Designing a nanobody against a DUF5659 protein

The target is a bacterial DUF5659 domain-containing protein, possibly just one domain of it.

Target sequence: MKTKDFGISCLLASHRCEMTGHELDQRGQVWIEFRDTDLTRKLEREFFSGTATVNLADYLSAYKNIKTLIFNLRRQAYGDQEYELHRRPANI

The binder is a nanobody of 115 residues, starting from this sequence: QVQLQESGGGLVQPGGSLRLSCAASGSSATIIDMGWYRQPPGKQREWVATIDLLGAAKYADSVKGRFAISRDNAKNTVYLQMNDLKPEDTAVYYCNAVTMEEVSWGQGTQVTVSS

The two are predicted to dock like this:
């Protein structure tokens, strides 16, 4: 299962779903892939129905880890100074 | 696509205060970080402050103790309270929002501190 949503990524990681890959595409989008299982499919359904639950400590750990992954991917692709510059609008 | 609209800029005397707002709309993507940047006349854009989804804020040294960033997650809005303004704070102020899909920017709001 591949996602570009931070909320879904944190939910899956909070339940210790296996991350099988990640990428930064040419448009600057970050994709995270999780092993497709009955649990990952169930959690995705619960996320969209608003019924998903997490352990608080597991969520805070997942939040930190997923955020670090995203920011490091962009920093590695653009460099520290260039990453800050890419935060500006394309036409400025 | 996240769309950002800044407001609250203007002309102010040294020592004065302004409060900037930036509302995010147009996407259901989770916004991880929101921040403020500024571009002084004839200079490169520089970072001012960032606040994450959990409310943790960081500031550039030049604004610490004078500026305060805050965030209302229910409104997807970030604020910058600017106190004790100085002529060197004169710039176009840009907000941004970071999602997994993109880093989005507002069009900017002018802040002028006239001595």

Numbering runs sequentially along each chain and follows no antibody scheme. The target's site includes the helical residues Phe6, Tyr63, Lys67, Ile70, Phe71 and Arg74, the strand residues Val30 and Ile32, Lys4 in a loop, and the tail from Leu85 to Ile92.

Every structure here is computed, and every verdict on binding is a prediction from a modelled interface, not a measurement. Each mutant carries one or two swaps in the binder and is compared with the reference, the best design so far.

Mutant 1. Problem: With Asp33Trp and Lys58Glu, would the binder hold the target more firmly? Solution: Yes, a firmer hold is predicted, and both swaps enter the reference. In CDR1, Asp33 forms a salt bridge with target Lys67, whereas Trp33 rests against that lysine, whose long carbon chain may suit a broad ring. Position 58 in CDR2 makes no lasting contact before or after, and binder Val98 loses touch with target Phe71. Neither swap can be credited alone.

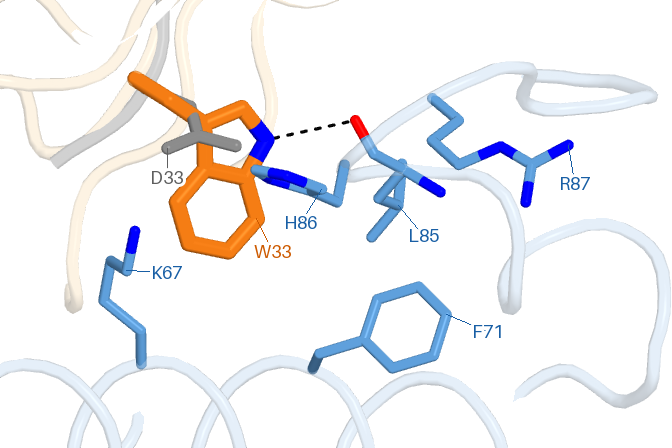
Asp33Trp is shown with the old side chain in gray, the new one in orange, and target residues including Lys67 and Phe71 in blue. In every panel, a dashed line is a polar contact in that particular model; the text goes by what most predictions agree on, which may be fewer bonds.

Mutant 2. Problem: Is Ile32Met with Asp52Glu a gain or a loss for binding? Solution: Seemingly a large loss, as modelled. Met32 keeps the contacts with target Phe6 and Lys67 and adds Ile70. Glu52 keeps the hydrogen bond to target Tyr63 and the reference's salt bridge to Lys67, but its packing moves from Tyr63 to Ile92. Elsewhere, binder Thr30 gains a hydrogen bond to target Asp5, while CDR3 loses a salt bridge to target Lys4 and some packing against Arg74. The longer side chains may disturb the wider fit.

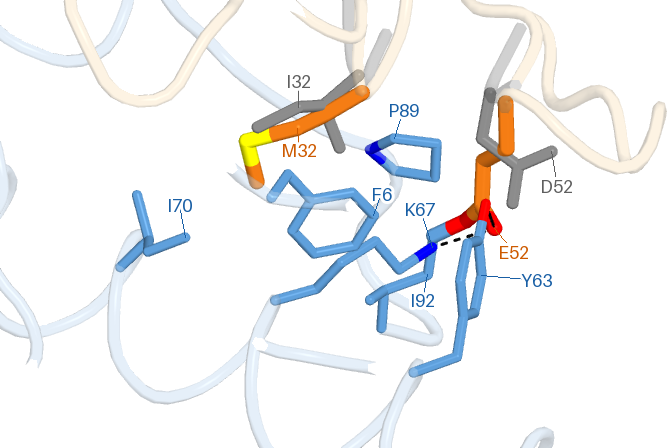
Asp52Glu and Ile32Met appear with target Phe6, Tyr63, Lys67, Ile70 and Ile92.

Mutant 3. Problem: Does Glu101Thr make this a weaker binder? Solution: Yes, it is predicted to be far weaker. Glu101 in CDR3 lies against target Lys4 and forms a salt bridge with it. Threonine is shorter and uncharged, so losing that pairing is a plausible cause, though the mutant cannot be placed reliably on the target.

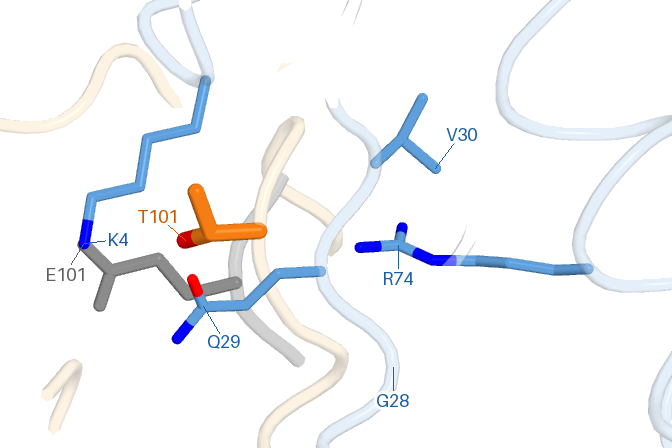
Glu101Thr is drawn with target Lys4, Gln29 and Arg74.

Mutant 4. Problem: Should Trp33Glu with Leu54Ile have priority when choosing binders to make? Solution: There is no particular reason; predicted binding is about the same, and the reference stays. Glu33 replaces the ring's packing with a salt bridge to target Lys67 and touches Phe71, while Ile54, like leucine, lies against target Tyr63. The binder shifts, so its Val98 regains target Phe71 and its Glu101 loses packing against target Lys4. These changes may cancel out.

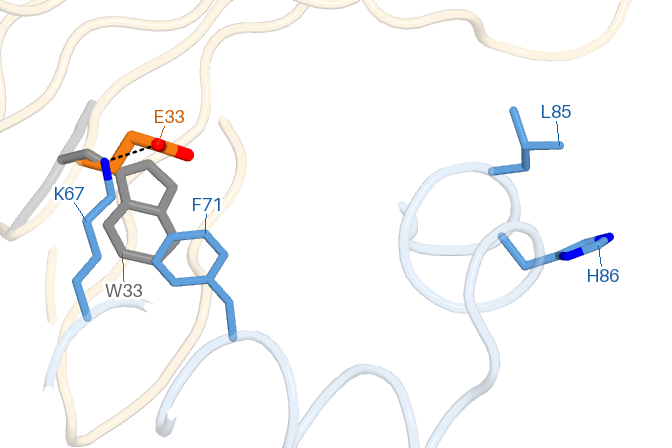
Trp33Glu is shown with target Lys67, Phe71, Leu85 and His86.

Mutant 5. Problem: Is Leu54Arg likely to reinforce the interaction? Solution: No, it is expected to undermine it severely. Leu54 in CDR2 leans on target Tyr63, and with arginine no dependable binding arrangement emerges. A compact, nonpolar side chain probably suits this aromatic surface better than a long, charged one.

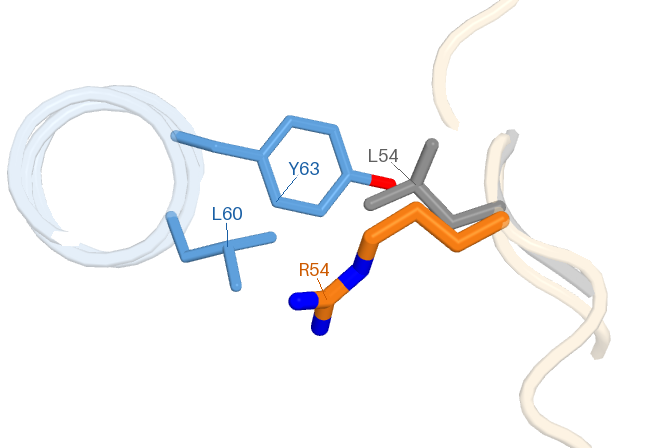
Leu54Arg is laid onto the reference's pose beside target Leu60 and Tyr63.

Mutant 6. Problem: Would Leu53Glu and Val98Ala give the binder a firmer hold? Solution: No, the computed hold is less firm. Glu53 retains leucine's packing and backbone hydrogen bond with target Tyr63, but neighbouring binder Asp52 loses its own hydrogen bond to that tyrosine. Ala98, like valine, only grazes target Arg74. A second acid beside Asp52 may unsettle CDR2, although the alanine could also contribute.

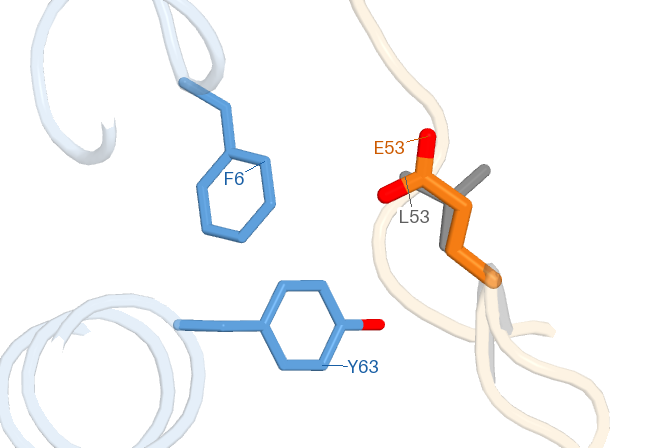
Leu53Glu appears with target Phe6 and Tyr63.

Mutant 7. Problem: Do Met100Ile and Glu101Ser amount to a gain or a loss? Solution: The prediction is a heavy loss, with no trustworthy placement of the binder. In the reference, Met100 nestles among target Lys4, Asp5, Phe6, Val30, Ile32 and Ile70, and its backbone hydrogen-bonds to Arg74 and to the backbone of Val30. Branched isoleucine may fit this pocket less well than flexible methionine. However, serine also removes the charge that pairs with target Lys4, which might be enough to explain the result.

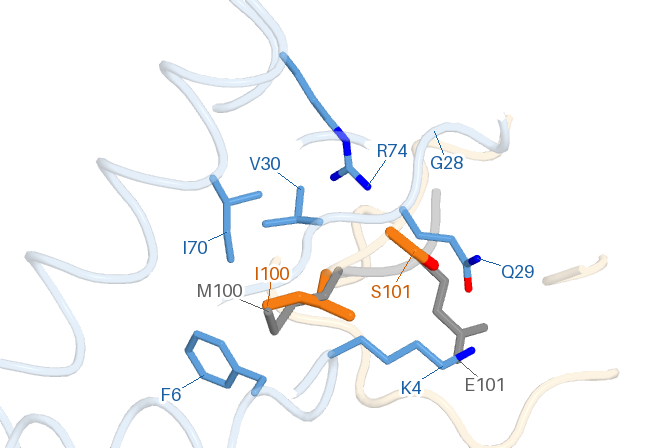
Met100Ile and Glu101Ser are overlaid on the reference's pose with target Lys4, Phe6, Val30, Ile70 and Arg74.

Mutant 8. Problem: Do Ile32Phe and Val103Leu weaken the binder? Solution: Yes, modelled binding is much weaker. Binder Ile32 sits against target Phe6 and Lys67, and binder Val103 against target Arg74. Both replacements are nonpolar but larger, so crowding is possible. The mutant's position is too uncertain to show where the trouble lies.

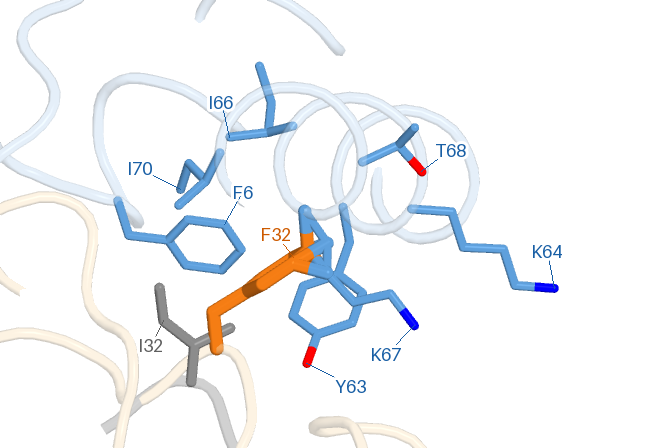
Ile32Phe is drawn among target Phe6, Tyr63, Lys67 and Ile70.

Mutant 9. Problem: Does Leu54Glu with Asn96Ser deserve priority? Solution: No, move it down the queue; predicted binding falls. Glu54 still touches target Tyr63, while position 96 gives up a faint contact with target Leu85. The contacts explain little, but the result agrees with Leu54Arg in suggesting that either charge suits position 54 poorly.

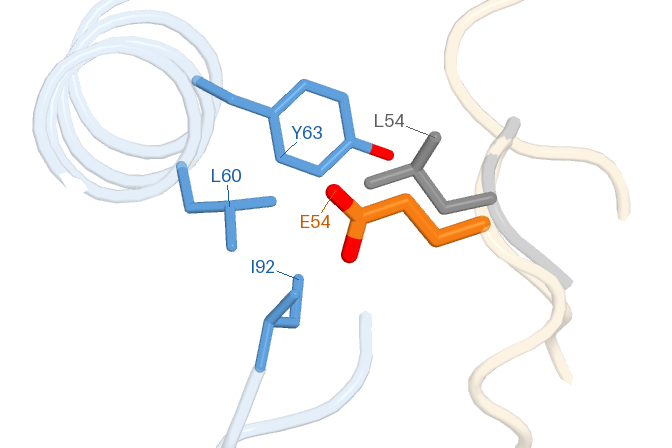
Leu54Glu is shown with target Leu60, Tyr63 and Ile92.

Mutant 10. Problem: Are Asp52Ser and Leu54Ser likely to strengthen the interaction? Solution: No, they are predicted to weaken it greatly, and the model finds no convincing fit. Asp52 normally engages target Tyr63 and Lys67, while Leu54 also covers the tyrosine. Serines supply neither the negative charge nor the nonpolar bulk, and either loss could matter.

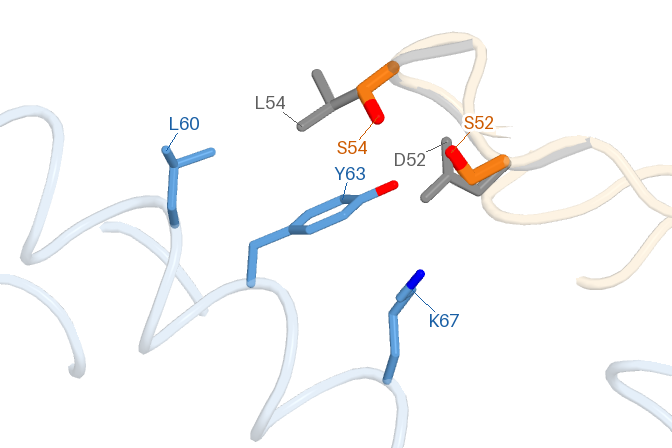
Asp52Ser and Leu54Ser are laid onto the reference's pose near target Leu60, Tyr63 and Lys67.

Mutant 11. Problem: With Ser28Asp and Glu102Trp, would the binder grip more firmly? Solution: Yes, the predicted grip is firmer, and both swaps join the reference. Position 28 in CDR1 has no persistent contact in either form. Glu102 in CDR3 brushes target Gly28 and Arg74, and Trp102 brushes only Arg74. These contacts do not explain the gain or show which swap supplies it.

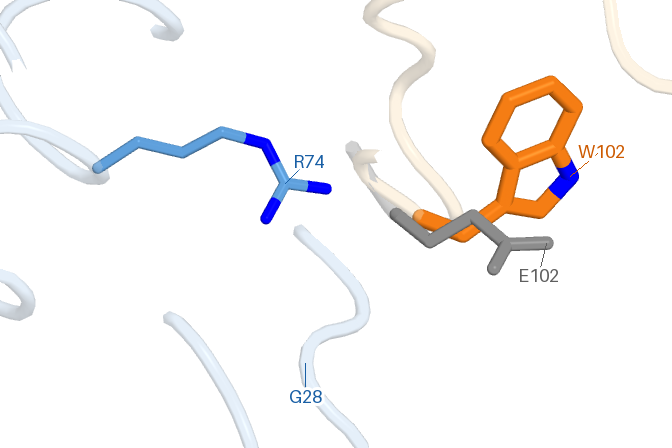
Glu102Trp appears with target Gly28 and Arg74.

Mutant 12. Problem: Is Trp33Phe with Asp52Tyr a gain or a loss? Solution: It looks like a large loss in computed binding, and the mutant's placement is doubtful. In the current reference, Trp33 spans target Lys67 and Phe71, and Asp52 bonds with target Tyr63 and Lys67. Phenylalanine offers a smaller ring, while tyrosine puts a bulky, neutral group where a small acid sat. Either could spoil the fit around the lysine.

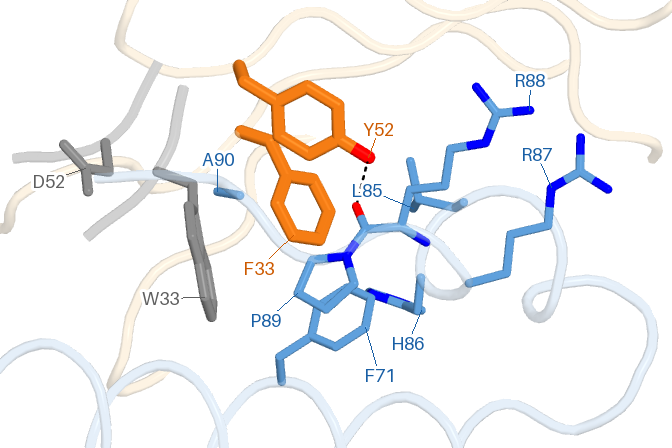
Trp33Phe and Asp52Tyr are drawn with target Phe71 and Leu85 through Ala90.

Mutant 13. Problem: Does Glu101Thr, made in the current reference, give a weaker binder? Solution: Yes, it is again predicted to be far weaker. This time the contacts can be read: Thr101 touches target Lys4 and Gln29, and binder Ala56 gains target Ile92, but the salt bridge to Lys4 is gone. The same result in two backgrounds suggests that added packing does not replace this charge pair.

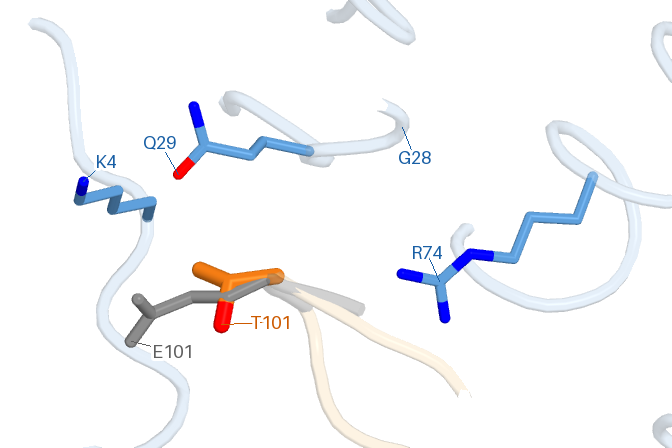
Glu101Thr is shown with target Lys4, Gly28, Gln29 and Arg74.

Mutant 14. Problem: Should a binder with Thr30Lys and Leu53Ile be made first? Solution: No, expected binding drops sharply, and no reliable complex emerges. Thr30 and Leu53 both touch target Phe6 in the reference, and Leu53 also meets target Tyr63 through packing and a backbone hydrogen bond. A charge beside Phe6, or branching closer to the CDR2 backbone, might disrupt this patch.

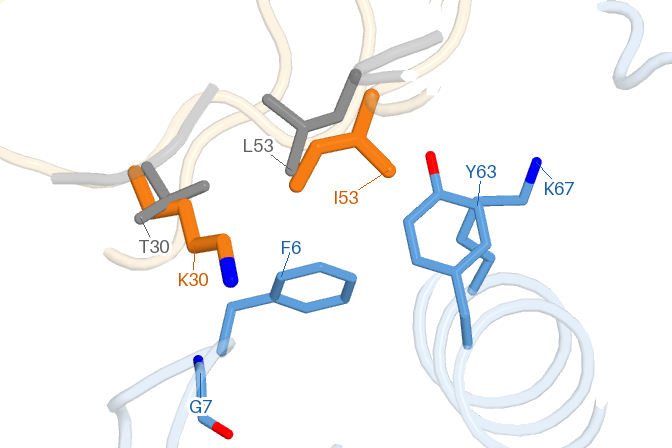
Leu53Ile and Thr30Lys are overlaid on the reference's pose with target Phe6, Tyr63 and Lys67.

Mutant 15. Problem: Is the interaction likely to be reinforced by Trp33Ile and Tyr59Asn? Solution: No, the modelled interaction is badly undermined, leaving the binder's position unresolved. Isoleucine may be too small to reach both target Lys67 and Phe71 as tryptophan does. Binder Tyr59 has no stable target contact, but replacing it could affect the nanobody's own structure.

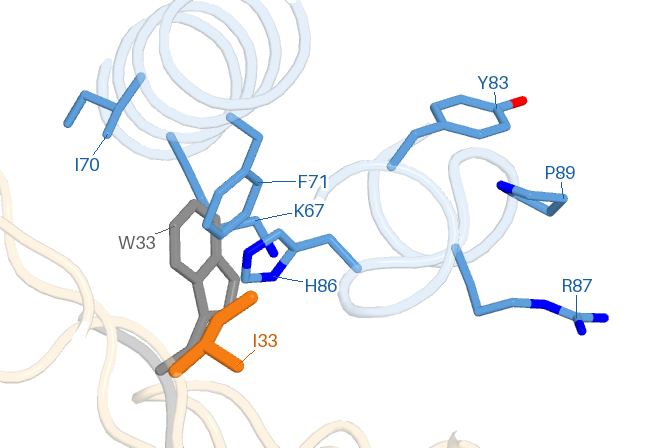
Trp33Ile appears with target Lys67, Ile70, Phe71 and His86.

Mutant 16. Problem: Would Trp33Asp and Val98Glu make the binder hold on more firmly? Solution: No, less firmly, according to the prediction. Asp33 trades packing against target Lys67 and Phe71 for a salt bridge to Lys67, and Glu98 turns a glancing contact with target Arg74 into another. Binder Thr30 and Tyr37 also gain hydrogen bonds, to target Asp5 and the Arg88 backbone respectively. These polar links may not repay the lost ring and the cost of taking charges out of water.

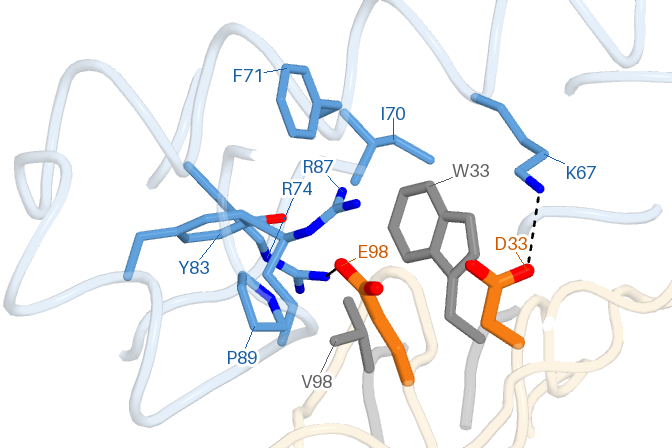
Trp33Asp and Val98Glu are drawn with target Lys67, Phe71 and Arg74.

Mutant 17. Problem: Does Ile32Lys count as a gain or a loss? Solution: A large loss is predicted. Isoleucine offers a nonpolar surface to target Phe6 and Lys67, whereas lysine would bring a positive charge close to another. Repulsion or burial of that charge is a reasonable guess, since the mutant has no well-defined position to inspect.

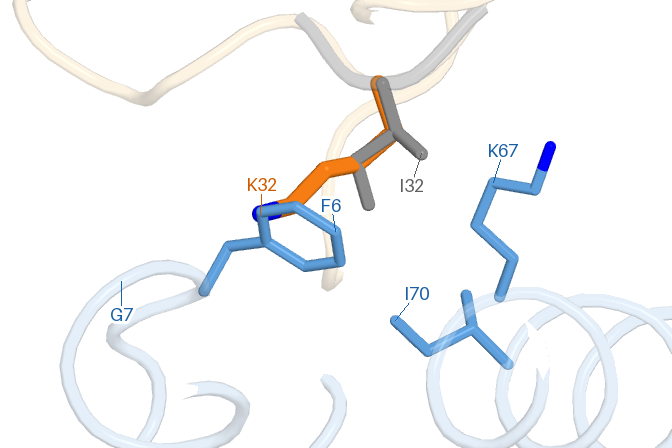
Ile32Lys is laid onto the reference's pose beside target Phe6, Lys67 and Ile70.

Mutant 18. Problem: Does Val98Ile make this a weaker binder? Solution: No, it is predicted to be a stronger one, and it becomes the reference. Val98 in CDR3 just reaches target Arg74, and Ile98 lightly touches His86 as well. The extra carbon may fill a little space without adding charge, though such faint contacts are thin evidence.

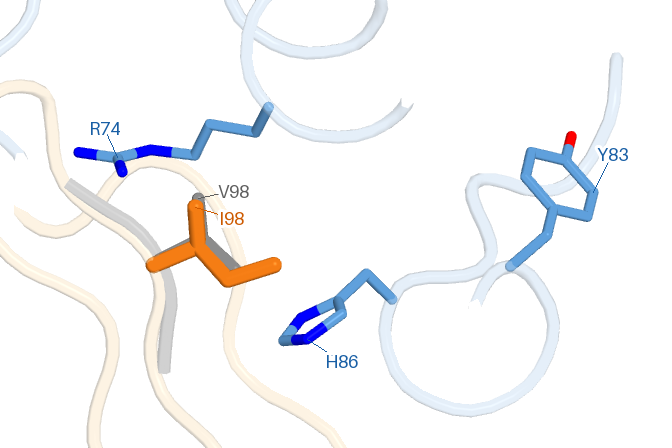
Val98Ile is shown with target Arg74, Tyr83 and His86.

The best design overall is mutant 18, which carries Ser28Asp, Asp33Trp, Lys58Glu, Val98Ile and Glu102Trp. Its predicted binding is far better than the starting design's, and its interface is modelled with confidence.

Final sequence: QVQLQESGGGLVQPGGSLRLSCAASGSDATIIWMGWYRQPPGKQREWVATIDLLGAAEYADSVKGRFAISRDNAKNTVYLQMNDLKPEDTAVYYCNAITMEWVSWGQGTQVTVSS

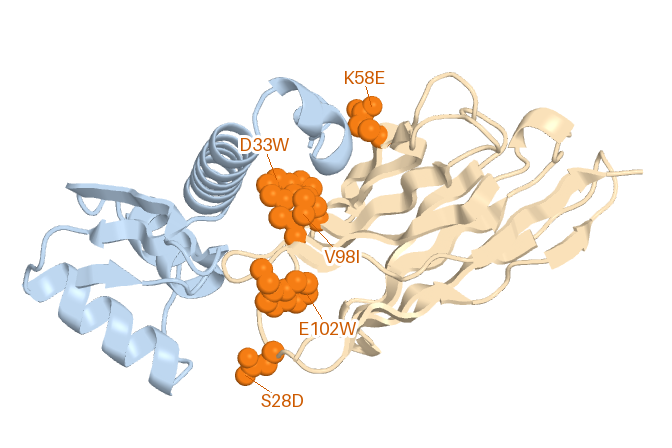
The whole final complex shows the target in pale blue and the binder in pale orange, with side chains that differ from the start as orange spheres.

What does this target want from a binder? In CDR3, the predictions favor glutamate at 101, paired with target Lys4, and isoleucine over valine at 98. Binder Met100 fills the pocket between the target's strand and helix residues and looks worth keeping, although it is never swapped alone.

In CDR1 and CDR2, the predictions favor nonpolar side chains of moderate size, namely Ile32, Leu53 and Leu54, against target Phe6, Tyr63 and Lys67. A short acid, Asp52, links to the last two. Trp33 covers target Lys67, Phe71 and Arg88 in the final model, though glutamate there fares about as well when paired with Ile54. The target's tail rests on binder framework residues Tyr37, Trp47 and Trp105 and on CDR2, including Glu58.

The predictions argue most directly against replacing the acid at binder position 101 with threonine or placing a positive charge at 32 or 54. Paired swaps also suggest caution about reshaping 32, 52 or 53, and about giving up packing simply to add salt bridges.